Mutations in a nanobody designed against a Clostridium integrase

The target was an integrase from Clostridium, possibly a single domain of it: MPIVIGKEKDDDDRLYVTFNYTHDRVERIKRIEGHKWNAIKKHWSIPNNREAIDKIVLTFYDEEVMLDASLI

The starting nanobody, numbered sequentially along its chain, was: QVQLQESGGGLVQAGGSLKLSCTASGLTISDYNMGWFRQIARKKREFVASIFNFLGRTNYLDSVKGRFIISRDDAKNTLYLQMNSLKPEDTAVYYCAAQGEYILSPRVESFAYWGQGTQVTVSS

This is the structural model for those sequences.
Amino acid sequence: MPIVIGKEKDDDDRLYVTFNYTHDRVERIKRIEGHKWNAIKKHWSIPNNREAIDKIVLTFYDEEVMLDASLI
Amino acid sequence: QVQLQESGGGLVQAGGSLKLSCTASGLTISDYNMGWFRQIARKKREFVASIFNFLGRTNYLDSVKGRFIISRDDAKNTLYLQMNSLKPEDTAVYYCAAQGEYILSPRVESFAYWGQGTQVTVSS
């Protein structure tokens, strides 16, 4: 199952990041500066900027990373 | 019908330069992530460079960083690869390729559309 990045509803400065849980994926998402766990929506979020997106692509280099339609 | 057509390949001496072009029809390159791949005889195609629609991101194979520059001209629907300081190991068939904008992966299997390739030969 891929890593999916989409627009955080009601917060233009954040992107959500979703994936099926593995310990490794959680350790990797934590490498993103500004990562947060959204306990209400039950997903990870990262800053909506080039640096965070670049880090996602580099950190998950061996996985499929996809954009949700909300970002298009 | 989608077609990607490469041009600009040829024979060049080591240290020289070439500029490859890829003209697209049946798709608008500004709606796709575009890339260049190369294949040395009897080996797997390897990633060379990409330009992603999302945030205009470019990525390069480490061995070509600083020597190759990917760019595109949306008005001409054409992708380019400027290849400088060419080395004999750059000898390969170079392919233009496209993937959907929803994908952020430079992996070969993520690209759906391919050109026929253009030969680049670098002599010492």
């Amino acid at each position: 199952m891929p890593i999916v990045i989409g627009k955080e509803k009601d917060d233009d400065d954040r992107l959500y990041v979703t994936f099926n849980y593995t310990h490794d994926r959680v350790e990797r998402i934590k490498r993103i500066e500004g990562h947060k766990w959204n306990a209400i929506k039950k997903h990870w979020s990262i800053p909506n900027n080039r640096e965070a997106i670049d880090k996602i692509v580099l950190t998950f280099y061996d996985e499929e990373v996809m954009l949700d339609a909300s970002l298009i | 019908q989608v077609q990607l057509q490469e041009s600009g390949g040829g024979l060049v001496q080591a240290g020289g330069s070439l500029k490859l072009s890829c003209t697209a029809s049946g798709l608008t390159i500004s709606d796709y992530n575009m890339g260049w791949f190369r294949q040395i005889a009897r080996k797997k195609r390897e990633f060379v460079a990409s330009i992603f629609n999302f945030l205009g991101r470019t990525n390069y194979l480490d061995s070509v960083k600083g020597r190759f520059i990917i760019s595109r001209d949306d008005a001409k629907n054409t992708l380019y690869l400027q290849m400088n300081s060419l080395k004999p190991e750059d000898t390969a068939v170079y392919y233009c390729a496209a993937q959907g904008e929803y994908i952020l992966s430079p992996r070969v299997e993520s690209f759906a559309y391919w050109g026929q390739g253009t030969q680049v030969t670098v002599s010492s």

All structures and changes in binding described here were predicted by computation, and none was measured.

The predicted verdict on F54V, in the binder's CDR2, was reduced binding. The mutation traded an aromatic ring for a small branched side chain with less surface to bury. Neither the starting design nor the variant could be placed reliably on the target, so no contact explained the result.

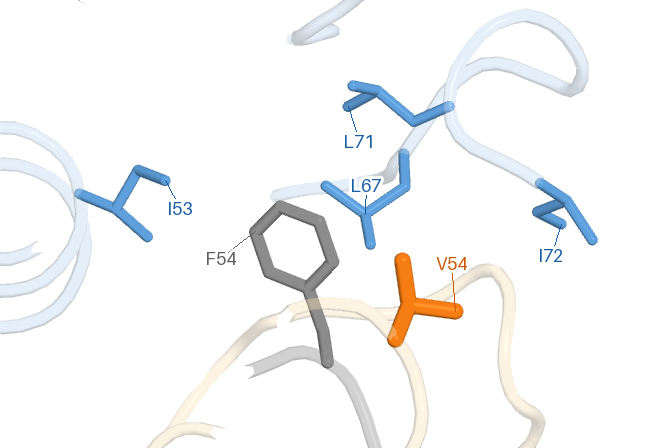
F54V is shown with target Ile53, Leu67, Leu71 and Ile72, the old side chain in gray, the new one in orange and the target's residues in blue. These views use one predicted model apiece and draw its polar contacts as dashes; the discussion ignores those that don't recur across predictions.

Together, E101F, Y102F and L104F in CDR3 were predicted to render the binder less potent than the starting design. They removed a charge and a hydroxyl and crowded the loop with phenylalanines. The added hydrophobic surface brought no well-defined binding mode, and the variant was dropped.

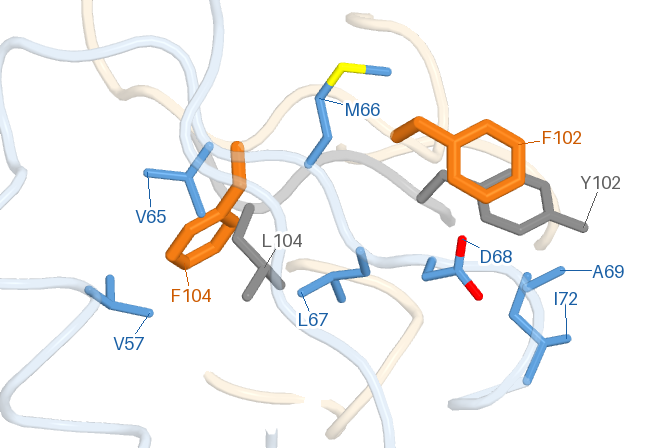
Y102F and L104F are shown with target Val57, Val65, Leu67, Ala69 and Ile72.

Where L55Y, E101Y and L104V were made, predicted affinity slipped. CDR2 and CDR3 each gained a tyrosine, while binder position 104 became shorter. The binder's placement stayed uncertain, and the loss could not be assigned to any one mutation.

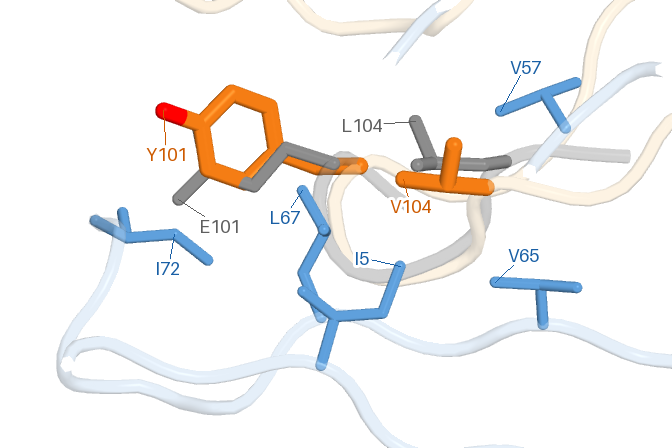
L104V and E101Y are shown with target Val57, Val65, Leu67 and Ile72.

Carrying R57W, Y102K and I103W, the modelled complex appeared less stable than that of the starting design. The mutations moved a positive charge from CDR2 to CDR3 and put a bulky tryptophan in each loop, without yielding an interface clear enough to interpret.

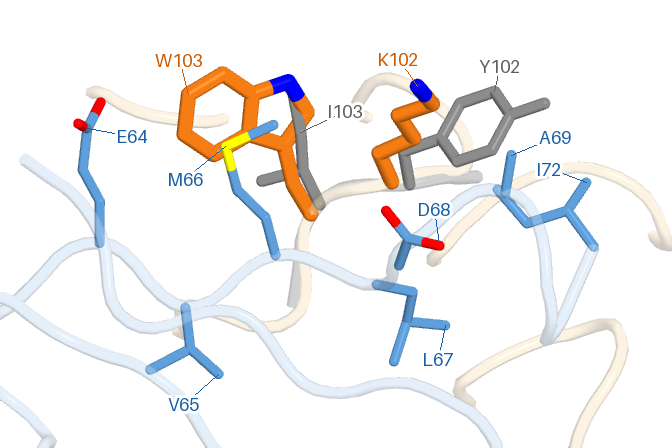
Y102K and I103W are shown with target Glu64, Met66, Leu67, Asp68 and Ile72.

From what the model said, L104N likely diminished binding. Asparagine is close to leucine in size but polar, so hydrophobic character may have mattered at this CDR3 position, although there were no dependable contacts to check that against.

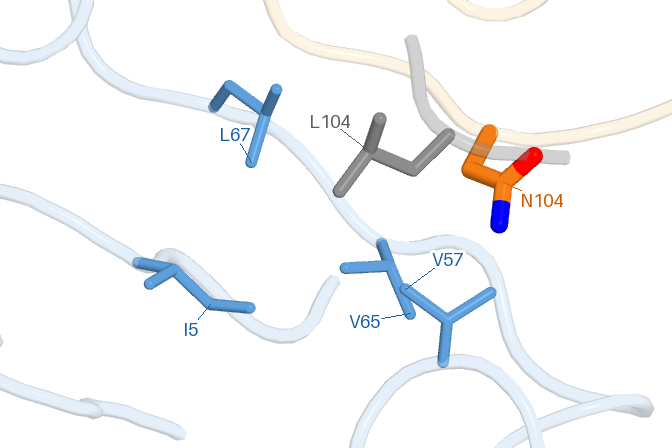
L104N is shown with target Ile5, Val57, Val65 and Leu67.

The computed verdict on F54W was reduced binding. Enlarging this CDR2 side chain had now lost ground, as shrinking it had. That suggested a preference for phenylalanine's size or shape, but the structure remained too uncertain to show why.

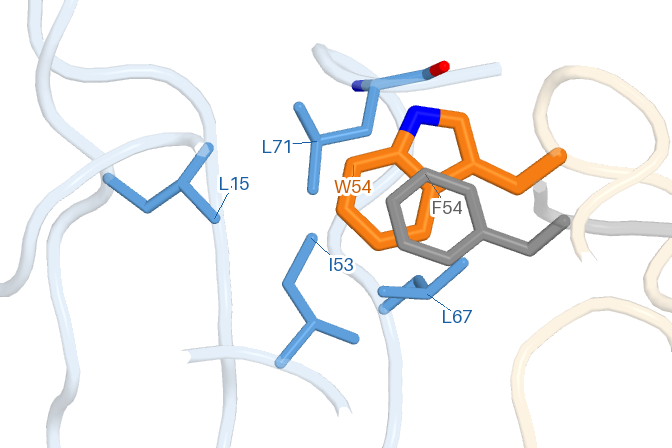
F54W is shown with target Leu15, Ile53, Leu67 and Leu71.

L55F, at the next CDR2 position, was predicted to leave the binder less potent. Like the earlier tyrosine, it put a ring in place of leucine, this time with no accompanying mutation. Extra bulk seemed unhelpful there, though again no settled complex emerged.

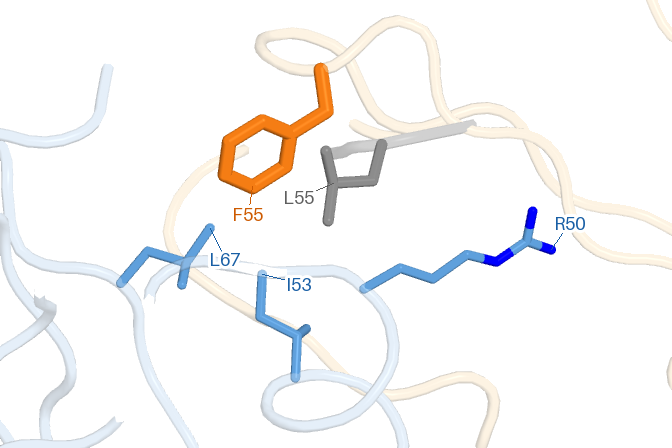
L55F is shown with target Arg50, Ile53 and Leu67.

Where Y102V was made in CDR3, modelled affinity fell. Valine has much less reach than tyrosine and branches close to the backbone, but no trustworthy contacts showed whether either mattered. The starting sequence remained the best design so far.

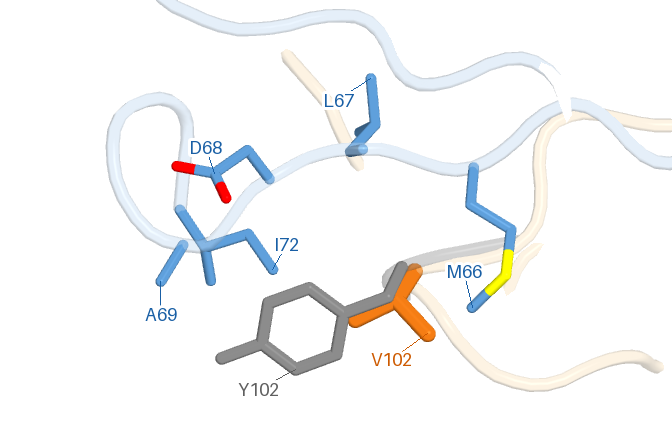
Y102V is shown with target Met66, Leu67, Asp68, Ala69 and Ile72.

With G56Q, I103F and L104F, the predicted complex appeared less stable. CDR2 lost a flexible glycine, and two aliphatic side chains in CDR3 became aromatic. The binder still had no clear position on the target, and none of these mutations was kept.

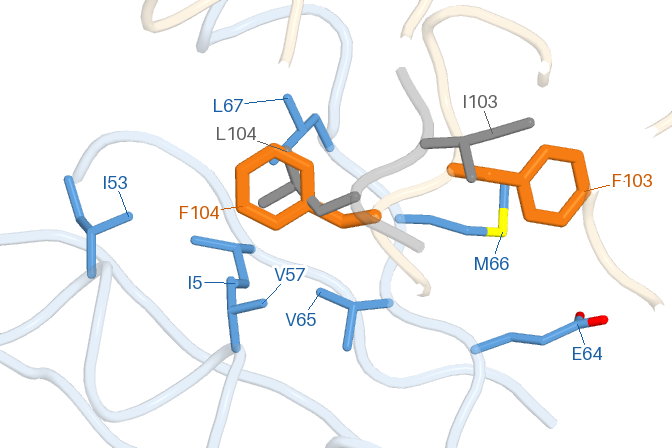
L104F and I103F are shown with target Val57, Glu64, Val65, Met66 and Leu67.

According to the model, L55T, P106F and R107K together likely enhanced binding by a large margin, and the binder now took up a well-defined position. In CDR3, Phe106 lay against target Val57 and Tyr61, and Lys107 rested on target Glu63. In CDR2, Thr55 only grazed target Arg50, Ile53 and Asp54.

An aromatic ring suits a valine and tyrosine surface, removing proline may have freed the loop's backbone, and lysine kept a positive charge beside an acidic stretch of the target. No variant separated these contributions. All three mutations were carried forward in the new best design so far.

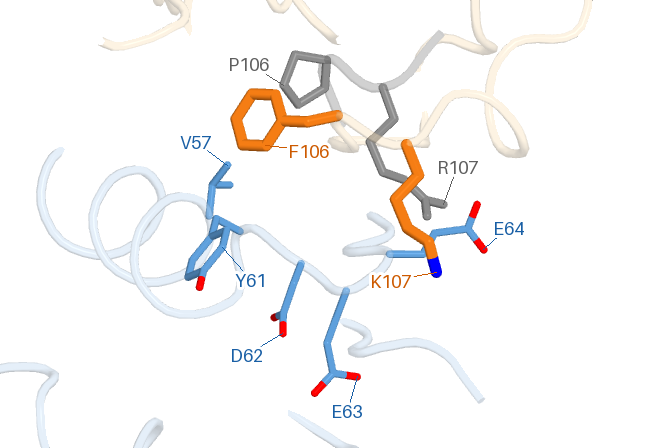
R107K and P106F are shown with target Val57, Tyr61, Asp62, Glu63 and Glu64.

The predicted verdict on R57M, E101I and I103R was reduced binding. Binder Arg57 had formed a salt bridge with target Asp54, whereas methionine touched target Asp54, Val57 and Leu58 without pairing the charge. Binder Ile101 met target Ile72, as glutamate had. Binder Arg103 made a salt bridge with target Glu64, where isoleucine had simply packed, but the hydrogen bond from binder Ser110 to that glutamate disappeared. The new interactions apparently did not repay the lost ones, and the variant was set aside.

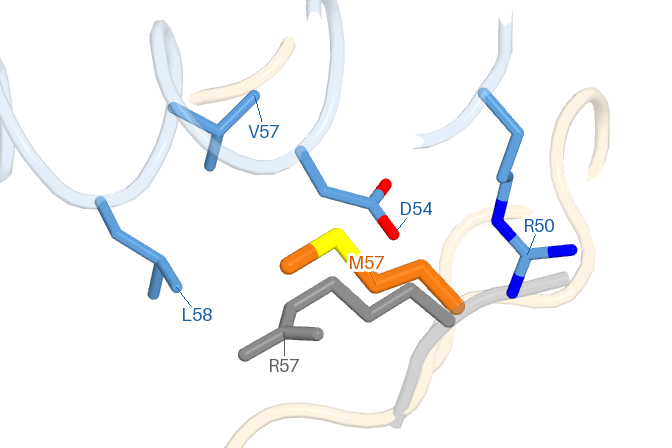
R57M is shown with target Arg50, Asp54, Val57 and Leu58.

Y102L was predicted to render the binder far more potent than the best design so far, and it was kept. Like tyrosine, leucine at this CDR3 position made a main-chain hydrogen bond with the backbone of target Leu67 and nestled against target Leu67, Ala69 and Ile72. Elsewhere, binder Thr55 gained a backbone hydrogen bond to target Arg50.

The unchanged partners at position 102 did not explain so large a gain. Leucine may have fitted this aliphatic patch more comfortably than a ring while keeping reach that valine lacked, though valine had been tried in the starting design.

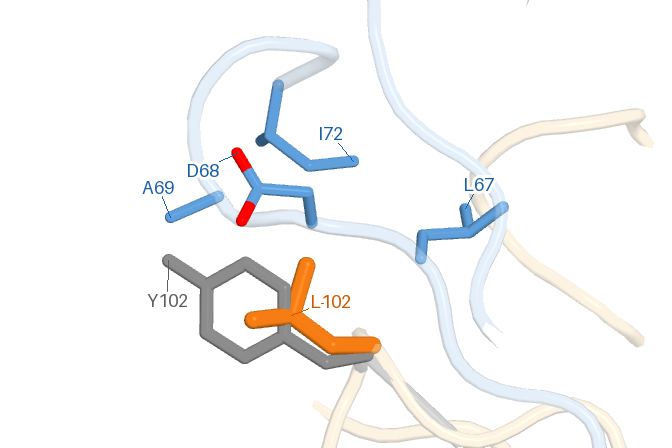
Y102L is shown with target Leu67, Asp68, Ala69 and Ile72.

Where F54I was made, predicted affinity slipped. Binder Phe54 had spanned target Ile53, Leu67, Leu71 and Ile72, while isoleucine reached only Leu67 and Ile72. Taken with the valine and tryptophan variants, this suggested that phenylalanine was broad enough to cover the patch without being oversized, and it stayed.

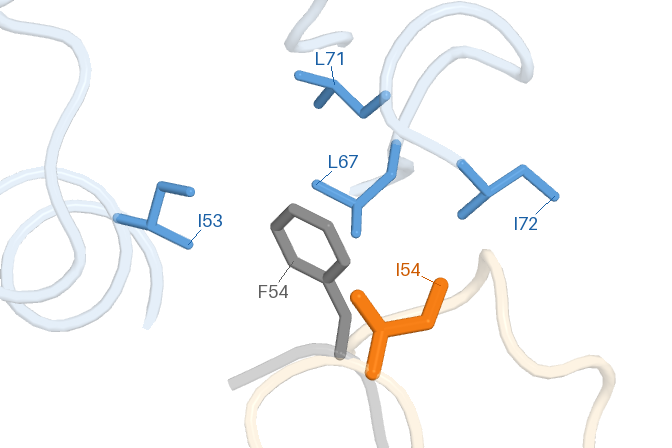
F54I is shown with target Ile53, Leu67, Leu71 and Ile72.

Carrying T28S, G56E and Q99V, the modelled complex appeared more stable than the best design so far, and all three were retained. Binder positions 28 in CDR1 and 99 in CDR3 made no persistent contact with the target before or after. In CDR2, Glu56 brushed target Arg50, which glycine had not, while binder Arg57 lost a contact with target Leu58. Attraction between glutamate and arginine may have helped, as may changes in loop shape, but such sparse contacts left the gain largely unexplained.

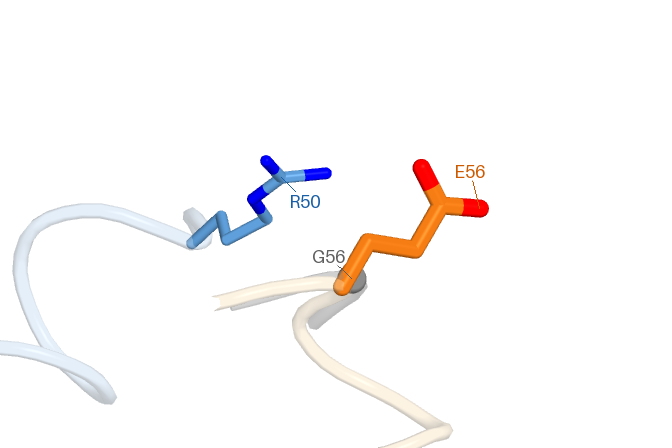
G56E is shown with target Arg50.

From what the model said, F106W likely diminished binding greatly. Binder Phe106 had sat against target Val57 and Tyr61, and with tryptophan the binder could no longer be placed reliably. The larger ring system probably did not fit that space, so phenylalanine was retained.

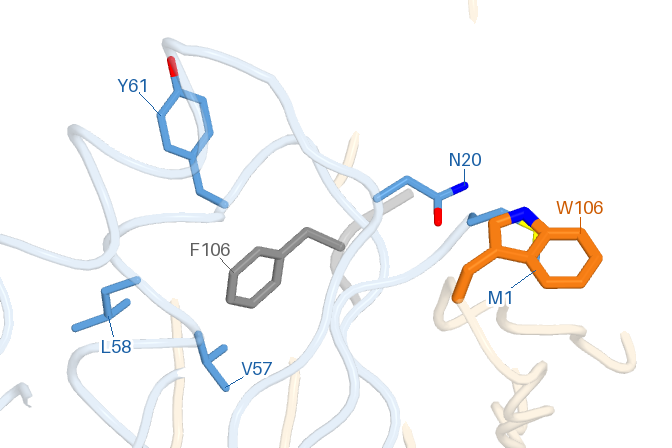
F106W, overlaid on the earlier design's pose, is shown with target Val57, Leu58 and Tyr61.

The computed verdict on F54W, L102V and L104F was sharply reduced binding. Binder Phe54, Leu102 and Leu104 had all converged on target Leu67, with Leu104 also touching target Val57 and pairing its backbone with that of target Val65. The variant had no well-defined binding mode and was discarded. Resizing several side chains in one hydrophobic cluster plausibly disrupted both packing and backbone pairing, but no single mutation could be blamed.

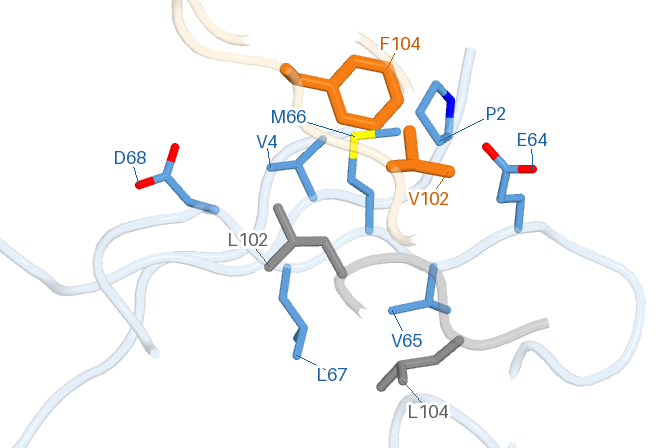
L104F and L102V, overlaid on the earlier design's pose, are shown with target Val65, Met66, Leu67 and Asp68.

F52L, in CDR2, was predicted to make the binder far less potent. Binder Phe52 had pressed against target Val57, and with leucine the placement of the whole binder became uncertain. That was a large effect for so limited a contact, so the ring may also have supported the binder's own loops. Phe52 stayed.

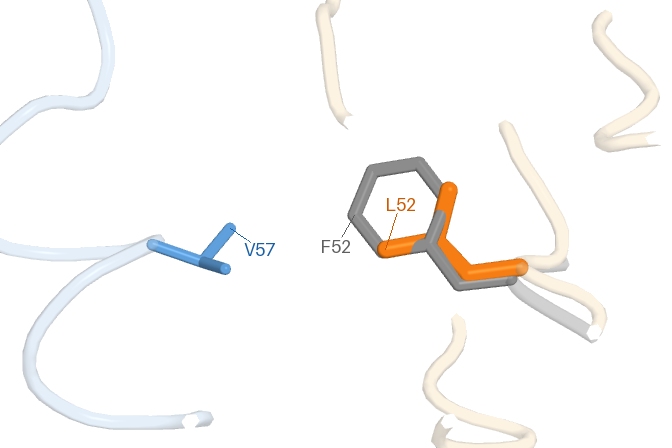
F52L is shown with target Val57.

Where R57G, E101N and K107E were made, predicted affinity dropped steeply. Binder Gly57 lost the salt bridge and scarcely reached target Asp54. Binder Asn101 only skimmed target Leu67 and Ile72, where glutamate had packed against Ile72. Binder Lys107 had lain along target Asp62 and Glu63, whereas Glu107 kept only Asp62 and set like charges together.

Removing positive charge opposite an acidic surface was a plausible cause, though the mutations were not tested separately. New contacts from binder Thr55 to target Ile53 and from binder Phe106 to target Leu58 did not compensate, and the variant was dropped.

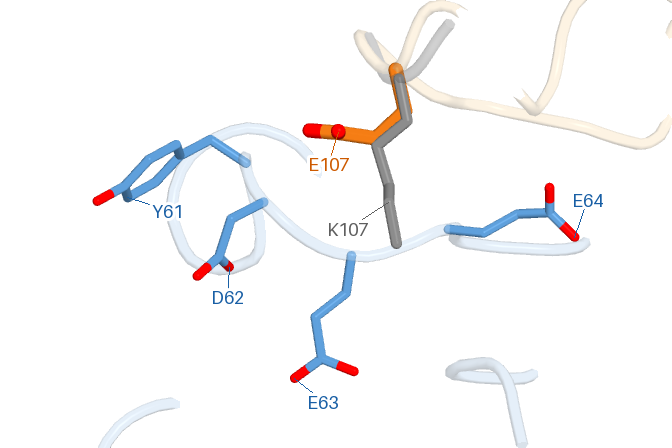
K107E is shown with target Tyr61, Asp62, Glu63 and Glu64.

Carrying S110A in CDR3, the modelled complex appeared far less stable than the best design so far. The serine had formed a hydrogen bond with target Glu64, which alanine hardly touched. Since the mutation removed only a hydroxyl, that bond probably mattered a great deal, and serine was kept.

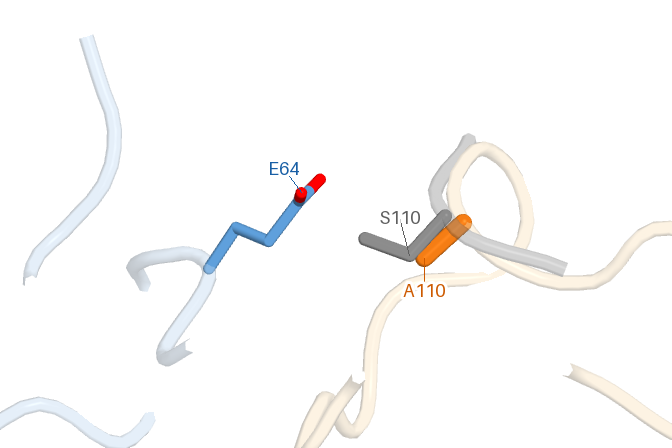
S110A is shown with target Glu64.

The best design overall carried T28S, L55T, G56E, Q99V, Y102L, P106F and R107K. It had a confidently modelled interface and was predicted to bind far better than the starting design. Its sequence was: QVQLQESGGGLVQAGGSLKLSCTASGLSISDYNMGWFRQIARKKREFVASIFNFTERTNYLDSVKGRFIISRDDAKNTLYLQMNSLKPEDTAVYYCAAVGELILSFKVESFAYWGQGTQVTVSS

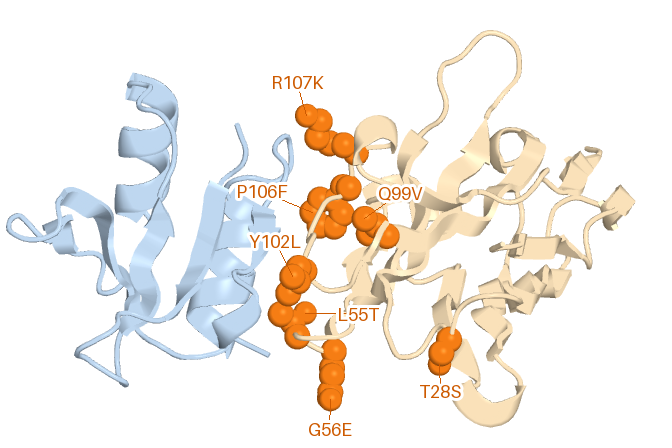
The whole final complex is shown with the target in pale blue, the binder in pale orange and the side chains that differ from the start as orange spheres.

The predictions favored closely sized hydrophobic side chains over the target surface formed by Val57, Tyr61, Leu67, Ala69, Leu71 and Ile72. On the binder, that meant phenylalanine at 52, 54 and 106 and leucine at 102 and 104, with the leucines' backbones hydrogen bonded to target Leu67 and Val65. Between them, binder Ile103 lay against target Glu64 and Met66.

Around that core, the predictions favored polar partners for the target's acids: binder Arg57 for target Asp54, binder Lys107 beside target Asp62 and Glu63, and the hydroxyl of binder Ser110 for target Glu64. Of these, only Ser110 was tested alone. Binder Thr55 and Glu56 near target Arg50 were likewise supported only in combinations. The changes to avoid, as modelled, were tryptophan at binder positions 54 or 106, aliphatic replacements at 52 or 54, a ring at 55, valine at 102, asparagine at 104, loss of the hydroxyl at 110 and, less certainly, loss of positive charge at 57 and 107.